Interviewer: The target is an HxlR-family transcriptional regulator from Paenibacillus.

Its sequence is: MDTNKFKADSRLLFGRWNYDIVKELMNGPKRYSDIKRAVPVTGTTLTDRLRMFEAENLISRHMHPEIPLRVEYALTAKGEALRPMVEAFERWVDQHMDCNE

The starting minibinder, 94 residues long, is: SAKRMLKKMLRKVLESLMKKYKDNPPMNAFLKEKLKEVEGASAKDLQKIAEEVMDALLKVAPDIKEHEEAFLALLAIYFMAKDLDEEEKAAKKQ

What is the site like?

Designer: It is mostly helical, with a hydrophobic surface formed by the target's F6, F14, M85, A88, F89 and W92, and positive charges at R11, R16 and R91. The binder meets it mainly with helices 1 and 4. All structures and binding outcomes here are predictions, with no measurements behind them.

Interviewer: Could the first trial, L75Y with A76W, weaken the interaction?

Designer: Yes, it likely does. In the starting binder's helix 4, L75 rests on the target's F6 and S10, and A76 on its F14 and F89. The variant cannot be placed reliably, so crowding by the larger rings is only an inference.

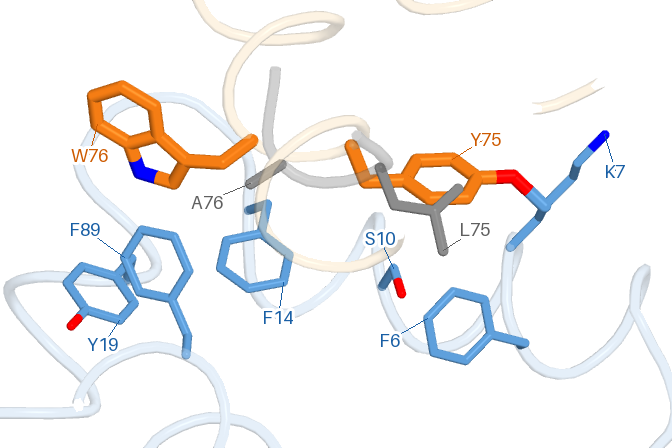
L75Y and A76W near target F6, S10, F14 and F89, with old side chains gray, new ones orange and target residues blue. These views use one predicted model apiece and draw its polar contacts as dashes; only those that persist from model to model count as bonds in the text.

Interviewer: Is M9Q with K12H expected to keep, gain or lose binding?

Designer: It is likely to lose binding. Both original helix 1 residues touch the target's W92 and M97, and M9 also reaches its F89. The new contacts are uncertain. Polar glutamine may suit that greasy patch poorly, but histidine could share the blame.

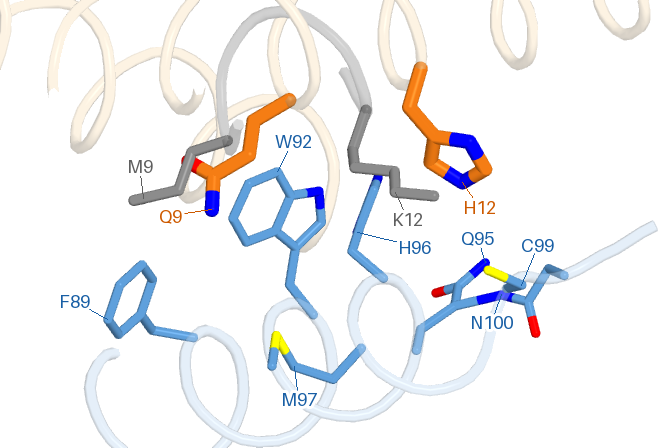
M9Q and K12H near target F89, W92, H96 and M97.

Interviewer: What happens to binding if we go with A73V?

Designer: Predicted binding improves greatly. Alanine at this helix 4 position touches only the target's W92, while valine reaches F89 too. Two extra methyl groups probably fill space beside the rings, outweighing a lost salt bridge between binder E69 and target R91. This becomes the best design so far.

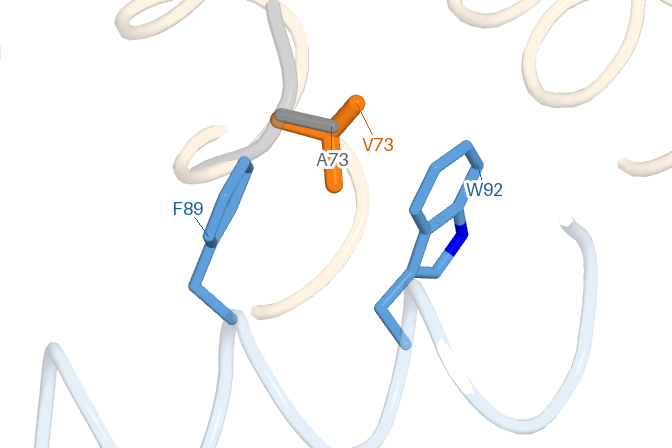
A73V beside target F89 and W92.

Interviewer: Evaluate I64Y, A76W and D83T together against that design.

Designer: They probably underperform it by a wide margin. Beforehand, the binder's loop residue I64 touches target M1, T3 and F6, its A76 meets target F14 and F89, and its D83 hydrogen-bonds to the backbone of target R16. No dependable arrangement emerges afterward, and no single swap can be blamed.

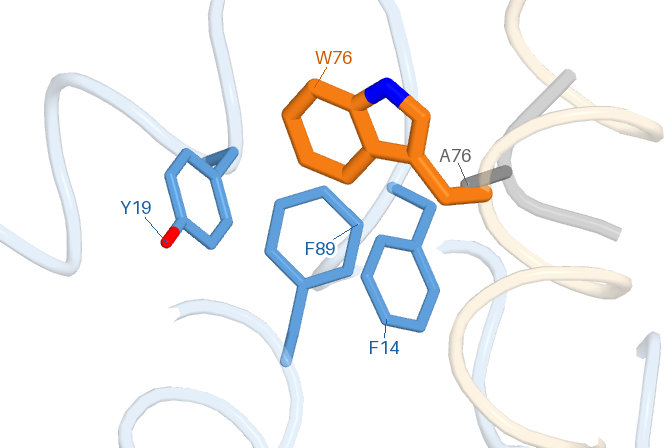
A76W near target F14, Y19 and F89.

Interviewer: Could D83L alone weaken the interaction?

Designer: Yes, it likely weakens it severely. The binder's D83, on helix 4, lies against target R16 and bonds to its backbone. A leucine side chain cannot form hydrogen bonds, which may explain the loss, though where this variant sits is unclear.

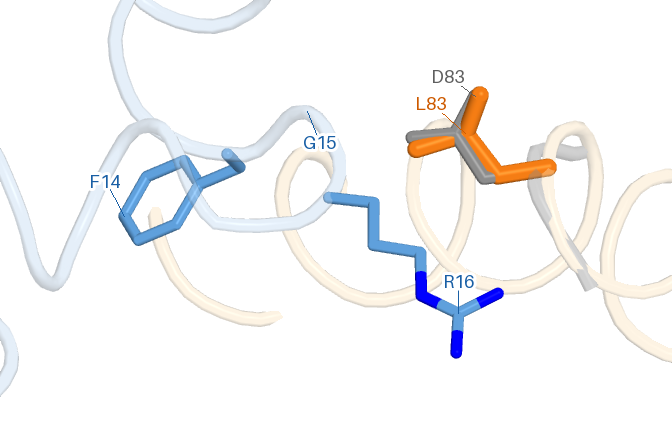
D83L near target F14, G15 and R16.

Interviewer: Should the K8R variant keep, gain or lose binding?

Designer: It is likely to keep it. Arginine preserves this helix 1 position's contact with target M97 and adds a salt bridge to E101, the target's last residue. A charge pair at a potentially mobile chain end may be worth little. K8 stays.

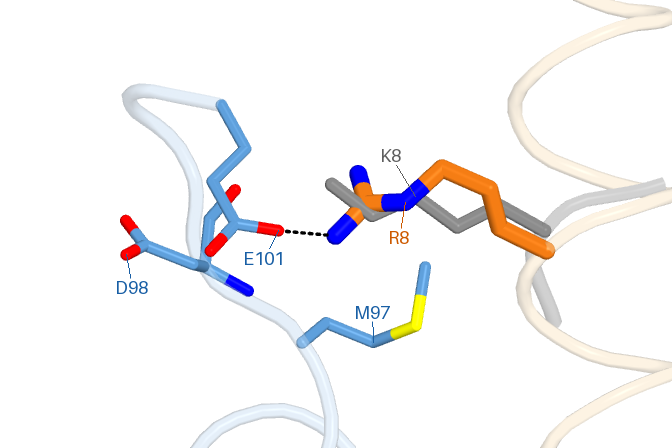
K8R near target M97, D98 and E101.

Interviewer: What happens with D83Y?

Designer: Binding is predicted to weaken. Tyrosine touches the target's G15 but gives up the hydrogen bond and packing with its R16, and binder I64 loses target M1. As with leucine, a larger side chain seems a poor substitute for aspartate's polar contact.

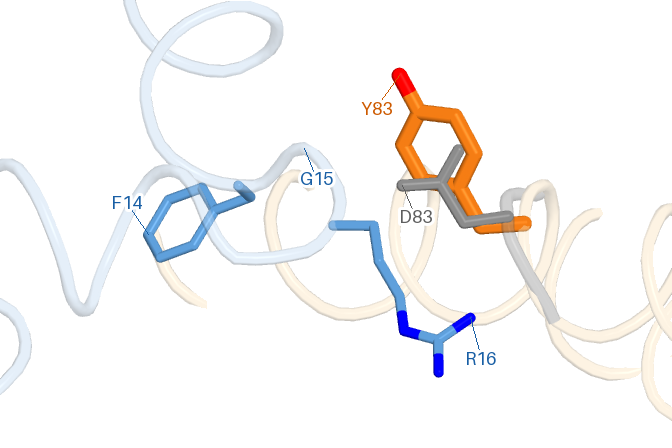
D83Y near target F14, G15 and R16.

Interviewer: How does a trial of V13S, V53T and L72V compare with the best design so far?

Designer: It probably matches it. Serine at binder position 13 only grazes target W92, where valine sat against it, and position 53, on helix 3, has no lasting target contact either way. On helix 4, V72 keeps the target's F6, F14 and F89 but loses M85 and A88. Binder E69 regains its bridge to target R91, perhaps compensating. None of these swaps is kept.

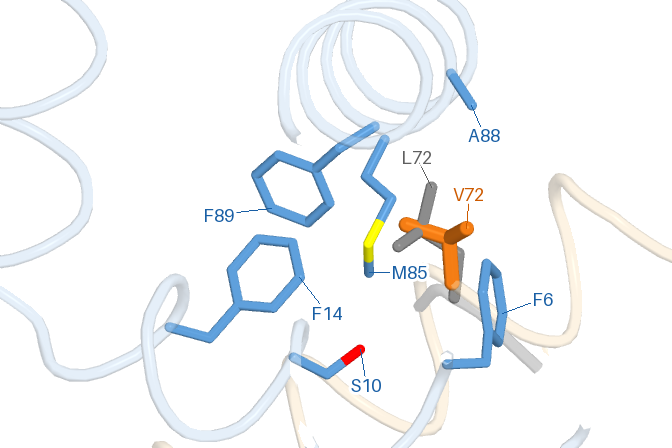
L72V among target F6, F14, M85, A88 and F89.

Interviewer: Could V13A, D45E and L72V weaken the interaction?

Designer: That is unlikely; it should stay similar. The binder's A13 hardly reaches target W92, position 45 stays off the interface, and V72 and E69 behave as in the previous trial. Binder M9 also loses target W92, and binder I64 loses target M1. These small losses appear tolerable, but the best design so far is unchanged.

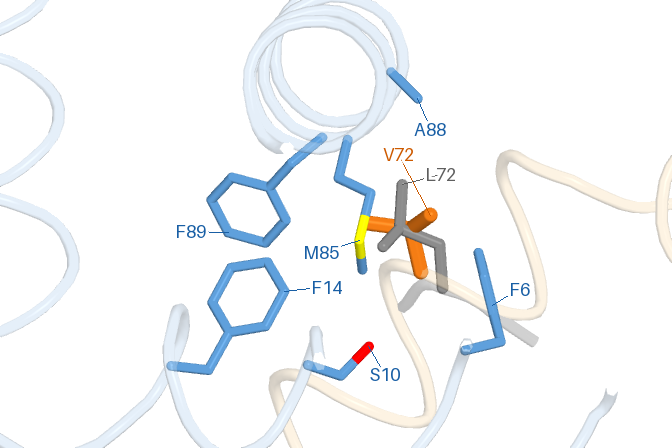
L72V with target F6, S10, F14, M85, A88 and F89.

Interviewer: Would you expect M9Y, I64M and F79V to keep, gain or lose binding?

Designer: They are likely to lose a great deal. The binder's F79, on helix 4, spans target K7, S10, R11 and F14, while its M9 and I64 cover the patches around target W92 and F6, respectively. Valine may cover too little, or tyrosine may fit worse than flexible methionine, but there is no trustworthy structure to decide between them.

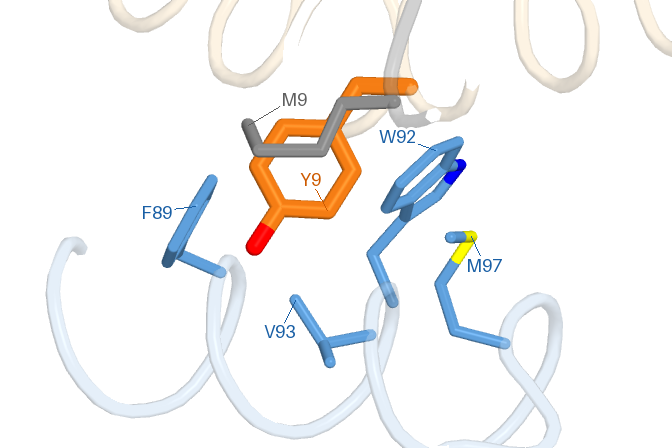
M9Y near target F89, W92, V93 and M97.

Interviewer: What happens if we go with K12S and A76P?

Designer: Computed binding gets much weaker. The binder's K12 lies along target W92 and H96, and its A76 against target F14 and F89. Their replacements' contacts are unresolved. Proline could distort helix 4, and serine lacks lysine's reach, so either may contribute.

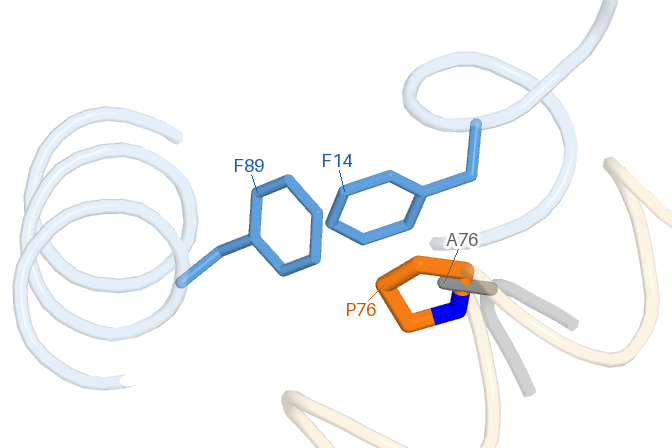
A76P beside target F14 and F89.

Interviewer: Evaluate E68F with L75M against the best design so far.

Designer: The pair probably outperforms it. On helix 4, E68 only brushes the target's M1 and F6, whereas phenylalanine settles against both and against its A88. M75 retains leucine's contacts with target F6, K7 and S10. Binder E69 and M80 lose target W92 and F14, respectively. The added nonpolar packing is a plausible cause, though neither swap is isolated. Both carry forward.

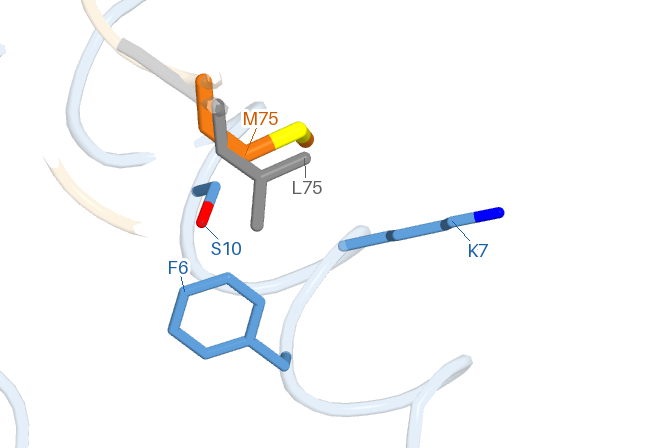
L75M near target F6, K7 and S10.

Interviewer: Could M75G weaken the interaction?

Designer: Yes, it likely does. Glycine gives up methionine's contacts with the target's F6, K7 and S10, and its flexibility may also loosen the helix. M75 stays.

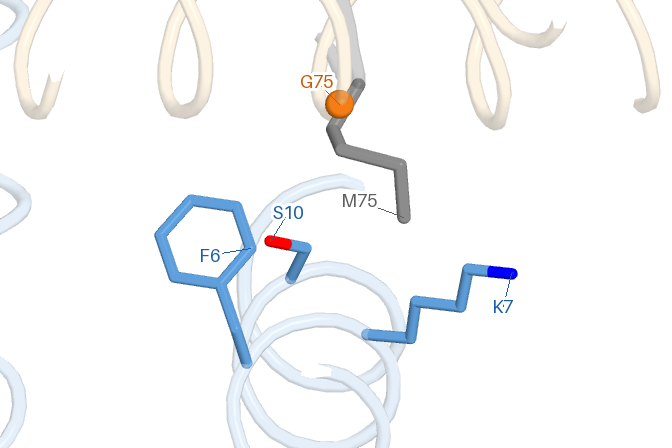
M75G near target F6, K7 and S10.

Interviewer: Is A76L expected to keep, gain or lose binding?

Designer: It is likely to lose binding. Leucine touches target F14 and F89 just as alanine does, but its neighbors shift. Binder V13 and E69 gain target W92, while binder K12 and L72 lose target H96 and F89, respectively. That suggests little spare room, consistent with the trials containing A76W.

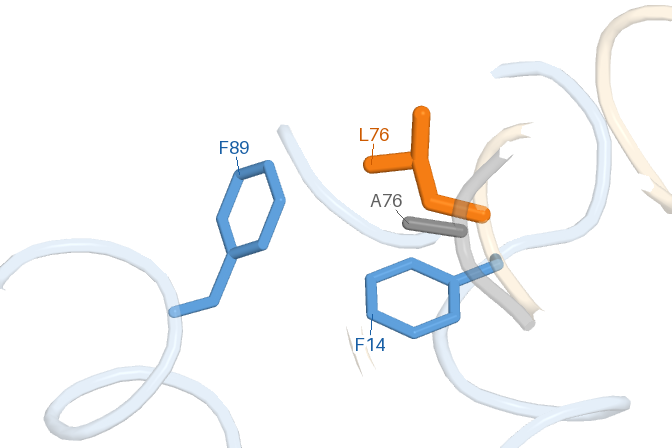
A76L beside target F14 and F89.

Interviewer: What happens to binding with F68I and V73W?

Designer: It is predicted to fall sharply. The binder's F68 covers target M1, F6 and A88, and its V73 meets target F89 and W92. The variant has no convincing placement. Tryptophan may overfill the space that suits valine, and isoleucine may cover less than the ring does.

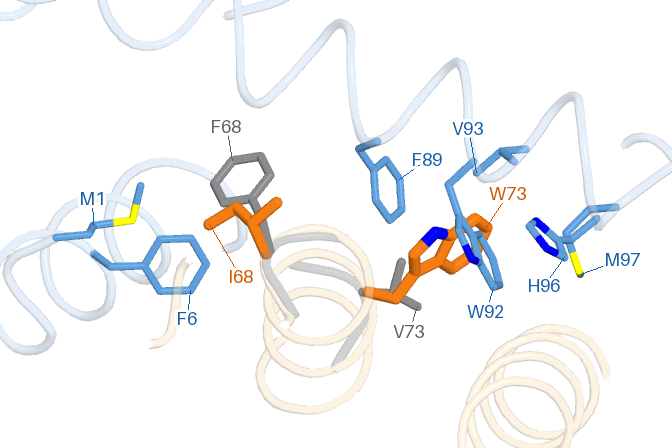
F68I and V73W, laid onto the earlier design's pose, near target M1, F6, F89 and W92.

Interviewer: How do A2R, L72V and E87D compare with the best design so far?

Designer: They probably outperform it by far, and all three carry forward. On helix 1, A2 has no stable target contact, while R2 approaches target R16, normally an unfavorable pairing of like charges. On helix 4, D87 keeps glutamate's salt bridge to that arginine, and V72 loses only target A88. Elsewhere, binder V13, F68 and E69 gain target W92, P84 and R91, respectively, while binder V73 loses target F89. These contacts do not readily explain so large a gain.

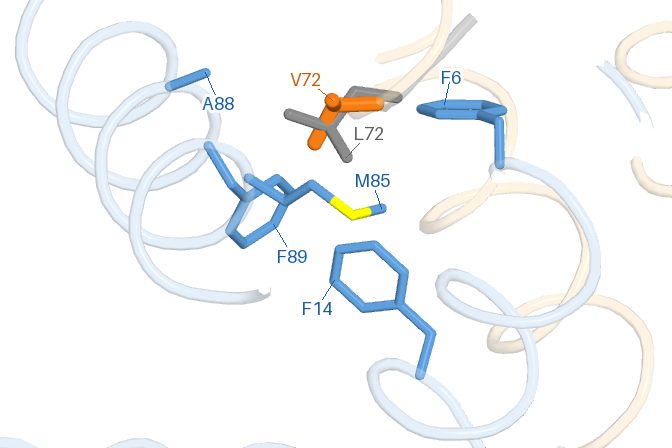
L72V among target F6, F14, M85, A88 and F89.

Interviewer: Could E69M weaken the interaction?

Designer: That is unlikely; it should stay similar. Methionine at this helix 4 position trades the salt bridge with target R91 for packing against it, and still touches target W92. The exchange seems even, so E69 stays.

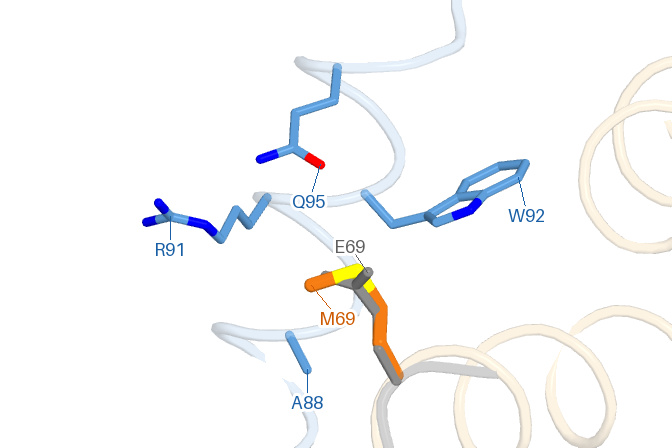
E69M near target A88, R91, W92 and Q95.

Interviewer: Which design is best overall?

Designer: The one carrying A2R, E68F, L72V, A73V, L75M and E87D. It is predicted to bind far better than the start, and its interface is modelled with confidence.

Its sequence is: SRKRMLKKMLRKVLESLMKKYKDNPPMNAFLKEKLKEVEGASAKDLQKIAEEVMDALLKVAPDIKEHFEAFVVLMAIYFMAKDLDEDEKAAKKQ

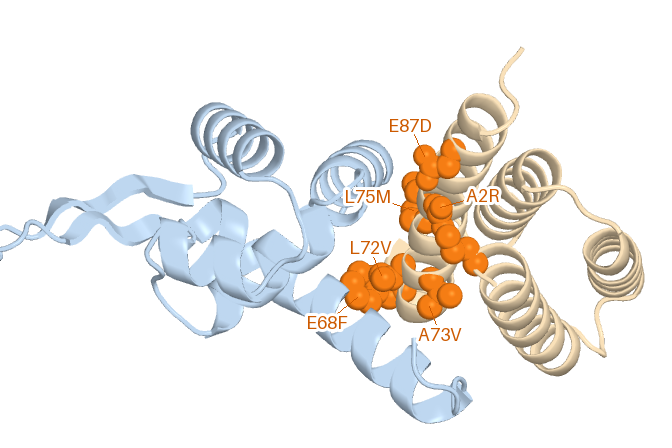
The whole final complex, with the target pale blue, the binder pale orange and side chains that differ from the start as orange spheres.

Interviewer: What does this target want from a binder?

Designer: The predictions favor a nonpolar helix 4 face carefully sized to the target's F6, F14, F89 and W92. Single swaps support valine over alanine at binder position 73, alanine over leucine at 76, and methionine over glycine at 75. Position 72 accepts leucine or valine. The binder's F68 and F79, loop residue I64, and helix 1 residues M9 and K12 extend the packing, though their support comes from combined swaps.

Near target R16, the predictions favor a hydrogen-bonding aspartate at binder position 83, with acidic residues at 86 and 87 supplying salt bridges. Binder positions 8, 13 and 69 appear more forgiving. Avoid leucine or tyrosine at 83, glycine at 75 and bulk at 76 and, on less direct evidence, proline at 76 and tryptophan at 73.